Residue swaps in an antibody Fv designed against MJ0206

The target was the uncharacterized protein MJ0206 from Methanocaldococcus jannaschii.

Target sequence: MEFIIKAKGHKNVSATHKTTLEITKEDYLTPTGHCIIGIDADKSMTDFSEEFKEKLRNAKKIIVEIEVEGIKDTIIGEGHKDLILNHPTDMVIRKSNYICPRTLMINANKSAKDINREIVKKLKEGKELIFKIIV

Starting heavy (HC) and light (LC) chains, each numbered sequentially: VH: QVQLVQSGAEVKKPGASVKVSCKGSGYNFDDYNLHWVRQAPGQRLEWIGEIFPYDGDPKYNQKFKGRVTLTVDISASTAYMELSSLRSEDTAVYYCARLFYYDEEDDEDIWGQGTLVTVSS VL: DVVMTQSPLSLPVTPGEPASISCRSSQSLLDRYGISVLNWYLQKPGQSPQLLIYGASNLYSGVPDRFSGSGSGTDFTLKISRVEAEDVGVYYCMQLHYLPFTFGQGTKVEIK

Folding the sequences together gives this model.
């Protein structure tokens, strides 16, 4: 089952956060937003069907594929029964097992710092980001 | 323990360049942004720029555009700030720092000891 | 550039008494999470700056709880409930919301 989100890069994307990665529906990014790789997302976790939320909570493996202008990177992590999945604007991939309303998945193998730096260069130019969640 | 240790004091003439080093120890050097800040005698602190060592990506205060270059040598766990075309008003103590941001993850606020750069004829 | 303005610039104090330092920014420092991205530092004589308060009101680890920060948006206050001799030095506010990051002028706290 797949869920696709389109977002934009921004000149302030740095993708330097060592434990998290985030996309948001908000339309701005400041220099201290080290985990945010995409803004102006067209969807949030409030757009997940209840079926999709249940698949995420029960998933031993969640795959996120990021794509910018044909360059792809893959992030793998886990669901958890306690995932809230209701934040109206933000979703966060975490290398840790911390759960809050923003948490999409835990125990991820990559954070913002770990994604392909060619993707980061294109995001700094404001290019479109495709964020695909596969469960 | 986490430390930032800077190179020693420098005396320079106007028009010269200076290169200040900042060696990090006790942590994974390439995982943290490193900032440079200066303080002229009796003046406020002034942010010069930052660099992320993992990819060598600098950001600069526009005030110093064209005169400052931030670089890193990851194998030596050392960052460098080079300031060119020195003027008397560049006389200051120069700091490197890991600045703490509010976020959910553990981090530390760490400053180097400072490097005095004196520009005089 | 965001201008940070501190007052007073000089603050003589008697040990055991409270102290209060004001910081105002020329632009709102509120981020998307409703947190004002403002730090308070102390620079003791002959030392590098050290962090006291982050996010306007959060006490940094290891800092005594006689220090507190308050305010939001553009107006901020650092308070010391009972000044001790070790608290002398210059206090700076710093905004980290807009590039370039900018500091206040400093407030020199000294024992009278």
């Amino acid at each position: 089952m797949e869920f696709i989100i389109k977002a934009k890069g921004h000149k302030n994307v740095s993708a330097t956060h060592k434990t998290t990665l985030e996309i948001t529906k908000e339309d701005y990014l400041t220099p201290t937003g080290h985990c945010i790789i995409g803004i102006d997302a067209d969807k949030s976790m409030t757009d997940f069907s209840e079926e999709f939320k249940e698949k995420l909570r029960n998933a031993k493996k969640i795959i996120v594929e990021i794509e910018v202008e044909g360059i792809k990177d893959t992030i793998i992590g886990e669901g958890h029964k306690d995932l809230i999945l209701n934040h109206p604007t933000d979703m966060v991939i975490r290398k840790s097992n911390y759960i809050c309303p923003r948490t999409l998945m835990i125990n991820a193998n990559k954070s913002a710092k770990d994604i392909n730096r060619e993707i980061v260069k294109k995001l700094k130019e404001g290019k479109e980001l495709i964020f695909k969640i596969i469960v | 323990q986490v430390q930032l240790v800077q190179s020693g004091a420098e005396v320079k003439k106007p028009g010269a360049s200076v290169k200040v080093s900042c060696k990090g120890s006790g942590y994974n050097f390439d995982d943290y942004n490193l900032h440079w800040v200066r303080q002229a005698p009796g003046q406020r602190l002034e942010w010069i720029g930052e660099i992320f060592p993992y990819d060598g990506d600098p950001k600069y205060n526009q005030k110093f555009k064209g005169r400052v270059t931030l670089t890193v040598d990851i194998s030596a766990s050392t960052a460098y700030m080079e300031l060119s075309s020195l003027r008397s008003e560049d006389t200051a103590v120069y700091y490197c720092a890991r600045l703490f941001y509010y976020d959910e993850e553990d981090d530390e606020d760490i400053w180097g000891q400072g490097t005095l750069v004196t520009v005089s004829s | 550039d965001v201008v940070m303005t501190q007052s007073p610039l000089s603050l003589p104090v008697t040990p055991g008494e409270p102290a209060s330092i004001s910081c105002r920014s020329s632009q709102s420092l509120l981020d998307r999470y409703g947190i004002s991205v403002l730090n308070w530092y102390l620079q003791k004589p002959g030392q590098s700056p050290q962090l006291l308060i982050y996010g306007a009101s959060n006490l940094y680890s290891g800092v005594p709880d006689r220090f507190s920060g308050s305010g939001s948006g553009t107006d901020f206050t650092l308070k010391i409930s009972r000044v001790e001799a070790e608290d002398v030095g210059v206090y700076y506010c710093m905004q980290l919301h807009y590039l370039p990051f900018t500091f206040g002028q400093g407030t020199k706290v000294e024992i009278k």

All structures and binding outcomes described here were computed, and none was measured.

1. The first mutant, combining HC p.Leu34Ile, HC p.Glu104Trp and LC p.Tyr33Lys, was predicted to interact far more strongly with the target. The starting Fv could not be placed reliably, whereas the mutant settled with HC Trp104 against target His17. HC Ile34 made no consistent contact, and LC Lys33 lay near the similarly charged target Arg102. The new aromatic surface in CDR-H3 was the most plausible source of the gain, although it was not tested alone. This mutant became the working design.

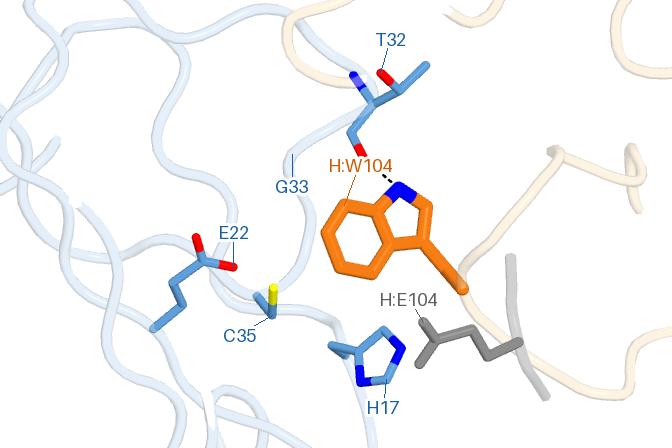
HC p.Glu104Trp, with the earlier binder superposed on the new pose, the old side chain in gray, the new in orange, and target residues including His17, Thr32 and Cys35 in blue. The close-ups each come from a single predicted structure, whose polar contacts are dashed; only those that persist from model to model count as bonds in the text.

2. For HC p.Phe52Thr, HC p.Lys59Gln and LC p.His97Thr, the predicted outcome was a large loss of affinity. HC Phe52 had rested against target Thr16 and Lys113, HC Lys59 had grazed target Asn12 and Ser14, and LC His97 had contacted target Thr30. No reliable pose remained, perhaps because two small threonines could not fill the space left by the rings. The swaps were discarded.

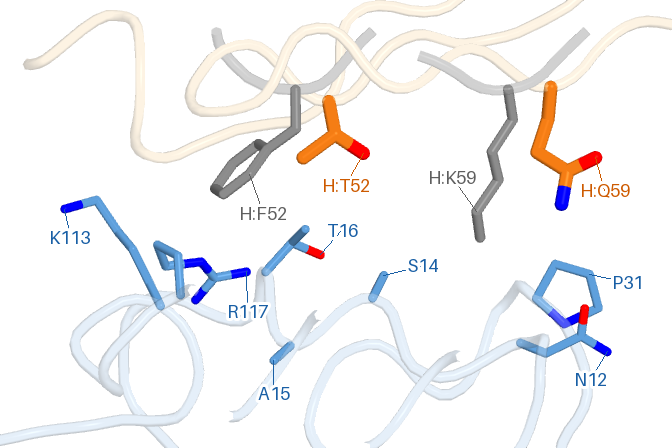
HC p.Phe52Thr and HC p.Lys59Gln with target residues including Asn12, Ser14, Thr16 and Lys113.

3. The binder with HC p.Asp30Gln, HC p.Glu105Trp and LC p.Leu99Ile was expected to bind far less avidly than the working design and was set aside. HC Asp30 had formed a salt bridge with target Lys113, which neutral glutamine could not reproduce. HC Glu105 had lain against target His17, and LC Leu99 against target Pro31. With no dependable model of the new complex, the three effects could not be separated.

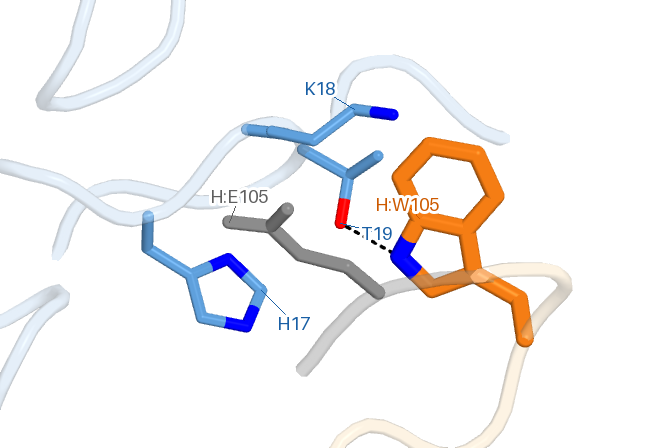
HC p.Glu105Trp with target His17, Lys18 and Thr19, the earlier binder superposed on the new pose.

4. Once LC p.Arg32Met and LC p.Val37Tyr were made, the modelled interaction was severely undermined. In CDR-L1, LC Arg32 had formed salt bridges with target Glu22, Glu26 and Asp90 and had packed against target Tyr28, while LC Val37 had only brushed target Thr32. The mutant had no well-defined pose. Methionine lacked polar groups for that acidic patch, and tyrosine may have been too bulky for the valine site. Neither swap was kept.

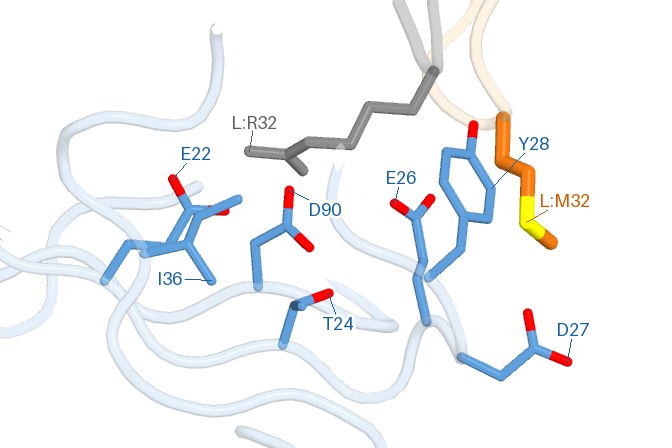
LC p.Arg32Met with target residues including Glu22, Glu26, Tyr28 and Asp90.

5. The prediction for HC p.Tyr54His with LC p.Val37Leu was that binding was probably poorer. HC His54 retained the tyrosine's packing against target Lys113 and Arg117 and added a hydrogen bond to that lysine's backbone. LC Leu37, like the valine, made only glancing contact. Salt bridges appeared elsewhere with target Lys18 and Lys124, but HC Asp30 and HC Phe52 both lost hold of target Lys113. This mixed exchange offered no clear explanation, and the working design stood.

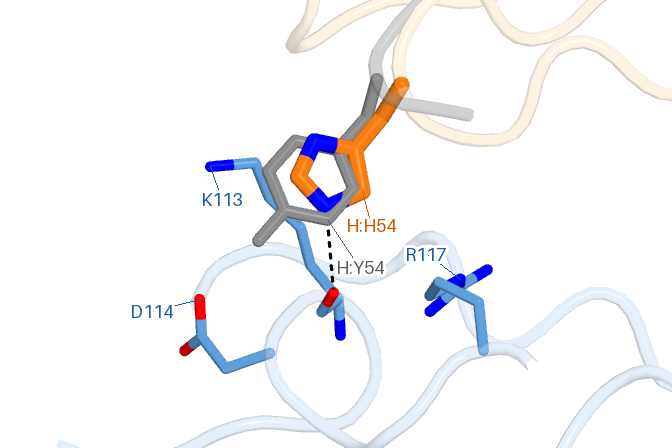
HC p.Tyr54His with target Lys113, Asp114 and Arg117.

6. The mutant carrying HC p.Glu105His and LC p.Arg32Val was computed to bind worse. LC Val32 still touched target Tyr28 but gave up the arginine's salt bridges and its hydrogen bond to that tyrosine. HC His105 stayed against target His17, adding a backbone hydrogen bond there and packing against target Lys18. HC Trp104 also gained packing, while HC Tyr54 left target Arg117. The polar losses in CDR-L1 may have outweighed the gains, and the pair was dropped.

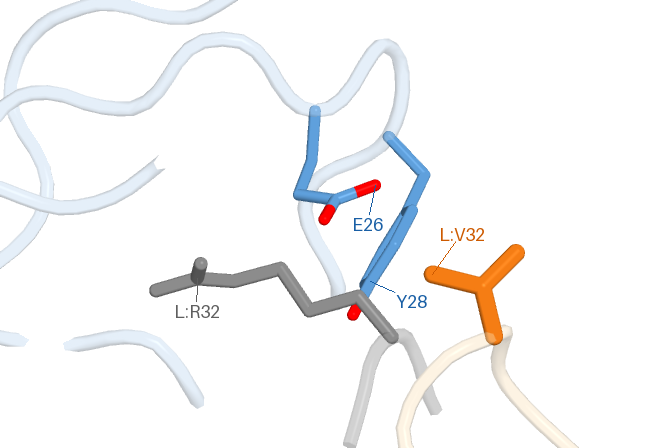
LC p.Arg32Val with target Glu26 and Tyr28, the earlier binder superposed on the new pose.

7. Together, HC p.Tyr101Asn, LC p.Lys33Asp and LC p.Leu99Met greatly weakened the predicted interaction, leaving no credible pose. HC Tyr101 had covered target Thr32 and His34, and LC Leu99 had met target Pro31. Aspartate at LC 33 removed a positive charge near target Arg102, but may have been repelled by the nearby target Asp90. Loss of the CDR-H3 ring was an equally plausible cause. None of the swaps was retained.

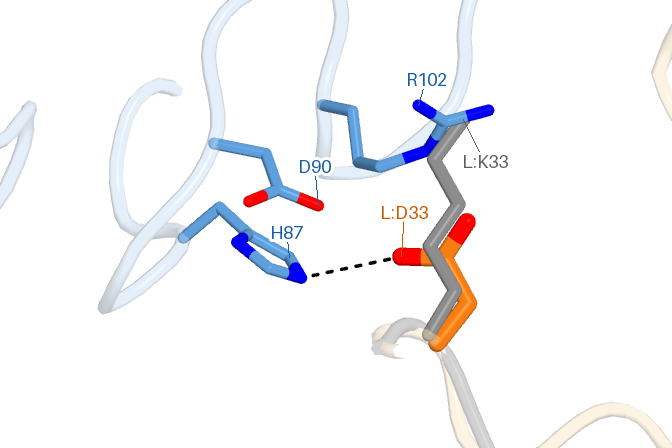
LC p.Lys33Asp with target His87, Asp90 and Arg102, the earlier binder superposed on the new pose.

8. For LC p.Arg32His with LC p.Leu99Tyr, the predicted outcome was a large gain of affinity. LC His32 gave up the salt bridges but still packed against target Glu26 and Tyr28 and hydrogen-bonded to the latter. Being polar yet mostly neutral, histidine may have suited this patch while avoiding arginine's repulsion from target Arg102. LC Tyr99 kept the contact with target Pro31 and also reached target Asn12, and LC Val37 settled against target Thr32. Both swaps entered the working design, their separate contributions unresolved.

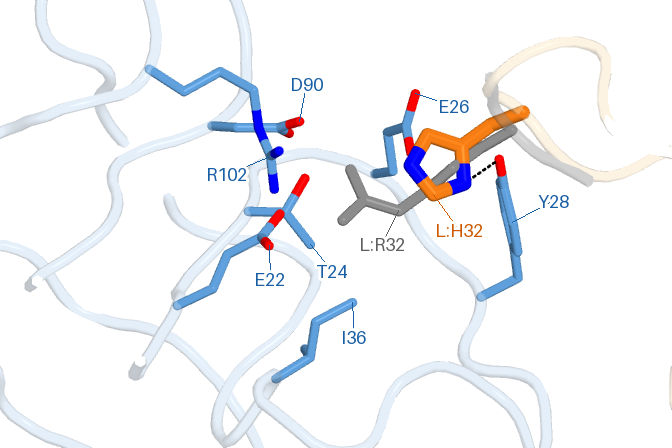
LC p.Arg32His with target residues including Glu26, Tyr28 and Arg102.

9. With HC p.Asp30Trp, HC p.Asp31Arg and HC p.Tyr32Gln, the binder was expected to bind far less avidly than the working design. Both CDR-H1 aspartates had formed salt bridges with target Lys113, and HC Tyr32 had packed against and hydrogen-bonded to target Lys18. Removing two acids and adding a positive charge opposite these lysines probably spoiled the charge match. The mutant could not be positioned with confidence and was rejected.

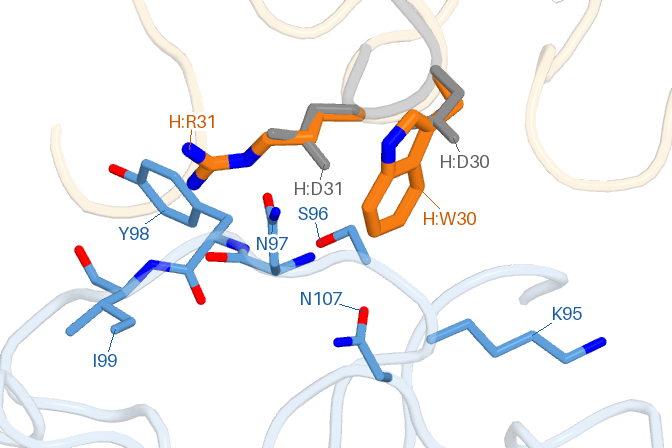
HC p.Asp31Arg and HC p.Asp30Trp with target residues including Lys95, Asn97 and Tyr98, the earlier binder superposed on the new pose.

10. Once HC p.Asp31Thr, HC p.Tyr32Glu and HC p.Asp55Tyr were introduced, the computed interaction was sharply weakened, and no trustworthy pose emerged. HC Asp31 had paired with target Lys113, HC Asp55 with target Arg117, and HC Tyr32 had lain along target Lys18. The new glutamate apparently did not compensate, suggesting that the placement of the acids mattered. The working design was unchanged.

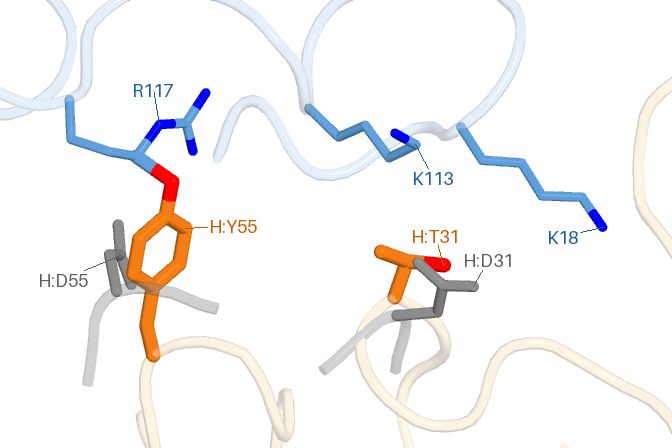
HC p.Asp31Thr and HC p.Asp55Tyr with target Lys18, Lys113 and Arg117.

11. The net result of HC p.Asp30Gln, HC p.Asp31Glu and LC p.His97Leu was much poorer predicted binding. HC Glu31 preserved a salt bridge with target Lys113, but HC Gln30 lost its own, and HC Phe52 and HC Tyr54 no longer packed against that lysine. LC Leu97 touched target Thr32 as well as Thr30. Despite new polar contacts elsewhere, the loosened grip on target Lys113 may have dominated. The swaps were not carried forward.

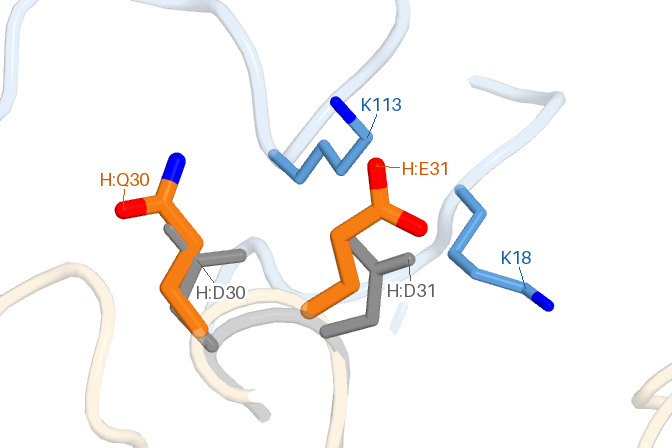
HC p.Asp31Glu and HC p.Asp30Gln with target Lys18 and Lys113.

12. The mutant with LC p.Leu59Arg and LC p.His97Asn was predicted to bind better and became the working design. LC 59, in CDR-L2, made no lasting target contact before or after, and LC Asn97 lay against target Thr30 as the histidine had. The swapped residues' own contacts therefore did not explain the gain. It may have been indirect, since LC Asp31 now packed against target Thr30 and hydrogen-bonded to target Thr32.

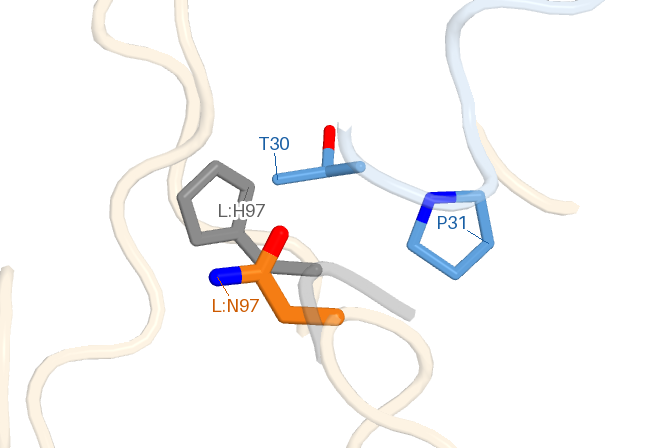
LC p.His97Asn with target Thr30 and Pro31.

13. The combination of HC p.Phe52Asn, HC p.Trp104His and LC p.Asn97Glu greatly weakened the modelled interaction. HC Phe52 had contacted target Thr16, Lys113 and Arg117, HC Trp104 had contacted target His17 and His34, and LC Asn97 had met target Thr30. No convincing pose survived, possibly because two large aromatics became smaller and more polar, although the added LC charge could also have contributed. The mutant was discarded.

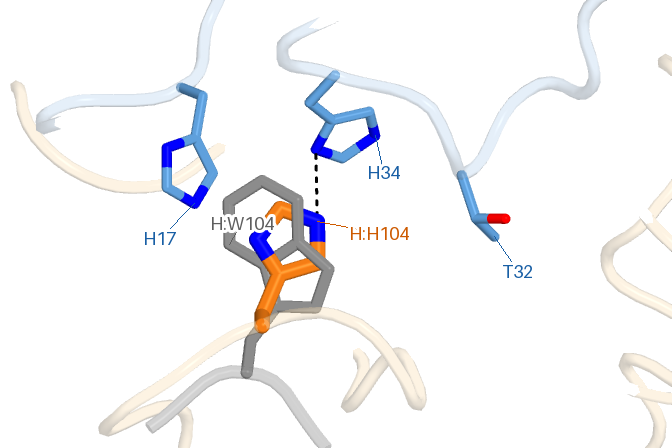
HC p.Trp104His with target His17, Thr32 and His34.

14. For HC p.Asn33Phe, LC p.Lys33Tyr and LC p.Tyr98Gln, the predicted outcome was a gain of affinity. HC Phe33 packed against target Thr16, which the asparagine had scarcely reached. LC Tyr33, a return to the starting residue, traded salt bridges with target Glu22 and Asp90 for a hydrogen bond to that glutamate, removing a positive charge near target Arg102. LC 98 still only skimmed target Pro31. CDR-H3 contacts also shifted, with HC Asp103 hydrogen-bonding to target His17 and His34 as HC Trp104 left the former. Added packing and reduced repulsion may both have helped, and all three swaps were kept.

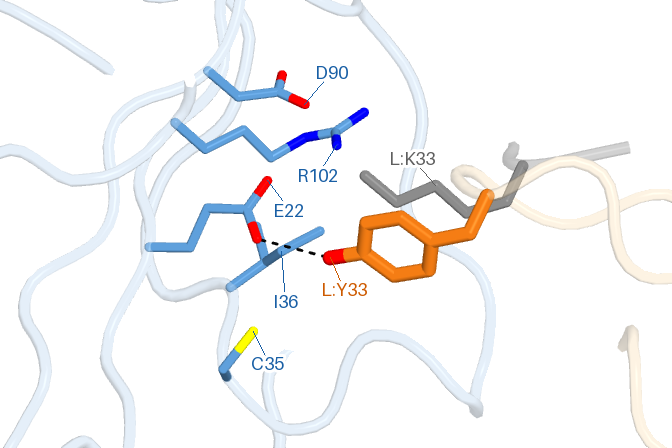
LC p.Lys33Tyr with target residues including Glu22, Asp90 and Arg102.

15. The binder with HC p.Leu99Ile, LC p.His32Arg and LC p.Val37Gly was expected to bind less avidly than the working design and was not adopted. LC Arg32 regained its salt bridges, but lost the histidine's contact with target Leu29 and its hydrogen bond to the target Tyr28 backbone, and again approached target Arg102. LC Gly37 lost the valine's packing against target Thr32, while HC 99 made no stable contact in either form. Renewed repulsion and lost packing may have outweighed the salt bridges.

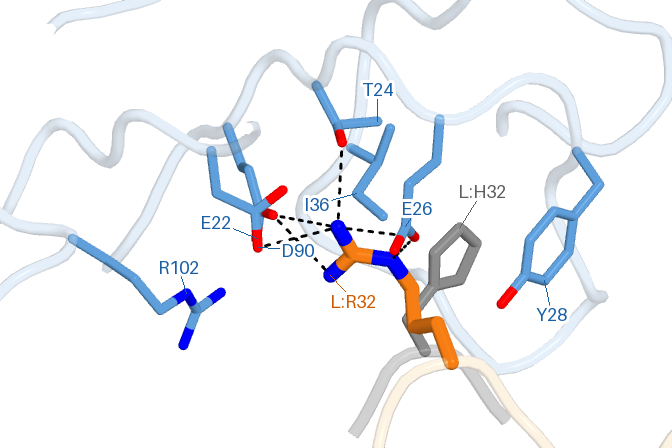
LC p.His32Arg with target residues including Glu22, Glu26, Asp90 and Arg102.

Mutant 14 was the best design overall, with a confidently modelled interface and far better predicted binding than the start. It carried HC p.Asn33Phe, p.Leu34Ile and p.Glu104Trp, together with LC p.Arg32His, p.Leu59Arg, p.His97Asn, p.Tyr98Gln and p.Leu99Tyr.

Final sequence: VH: QVQLVQSGAEVKKPGASVKVSCKGSGYNFDDYFIHWVRQAPGQRLEWIGEIFPYDGDPKYNQKFKGRVTLTVDISASTAYMELSSLRSEDTAVYYCARLFYYDWEDDEDIWGQGTLVTVSS VL: DVVMTQSPLSLPVTPGEPASISCRSSQSLLDHYGISVLNWYLQKPGQSPQLLIYGASNRYSGVPDRFSGSGSGTDFTLKISRVEAEDVGVYYCMQLNQYPFTFGQGTKVEIK

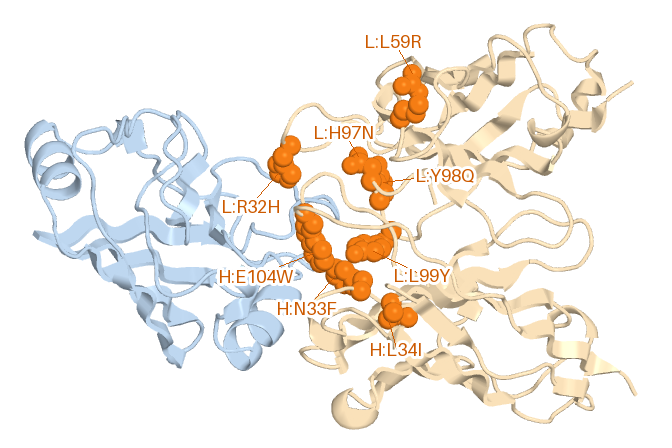
The whole final complex, with the target in pale blue, the binder in pale orange and side chains differing from the start as orange spheres.

Because every mutant combined swaps, preferences at single positions remained inferences. Opposite target Lys113, Arg117 and Lys124, the predictions favored aspartates at HC 30, 31, 55 and 57, supported by the rings of HC Phe52 and HC Tyr54. Around target Thr16, Thr32 and His34, they favored aromatic side chains at HC 33, 101, 102 and 104, with hydrogen bonds from HC Asp103. Along target Thr30, Pro31 and Thr32, they favored a small neutral amide at LC 97, tyrosine at LC 99 and valine at LC 37. Where target Glu22, Glu26 and Asp90 lay near target Arg102, they favored largely neutral, hydrogen-bonding rings, LC His32 and LC Tyr33, over positive side chains. The changes to avoid, on these predictions, were neutralizing or reversing the contacting HC aspartates, shrinking the HC aromatics, placing a nonpolar side chain at LC 32, and enlarging or removing the side chain at LC 37.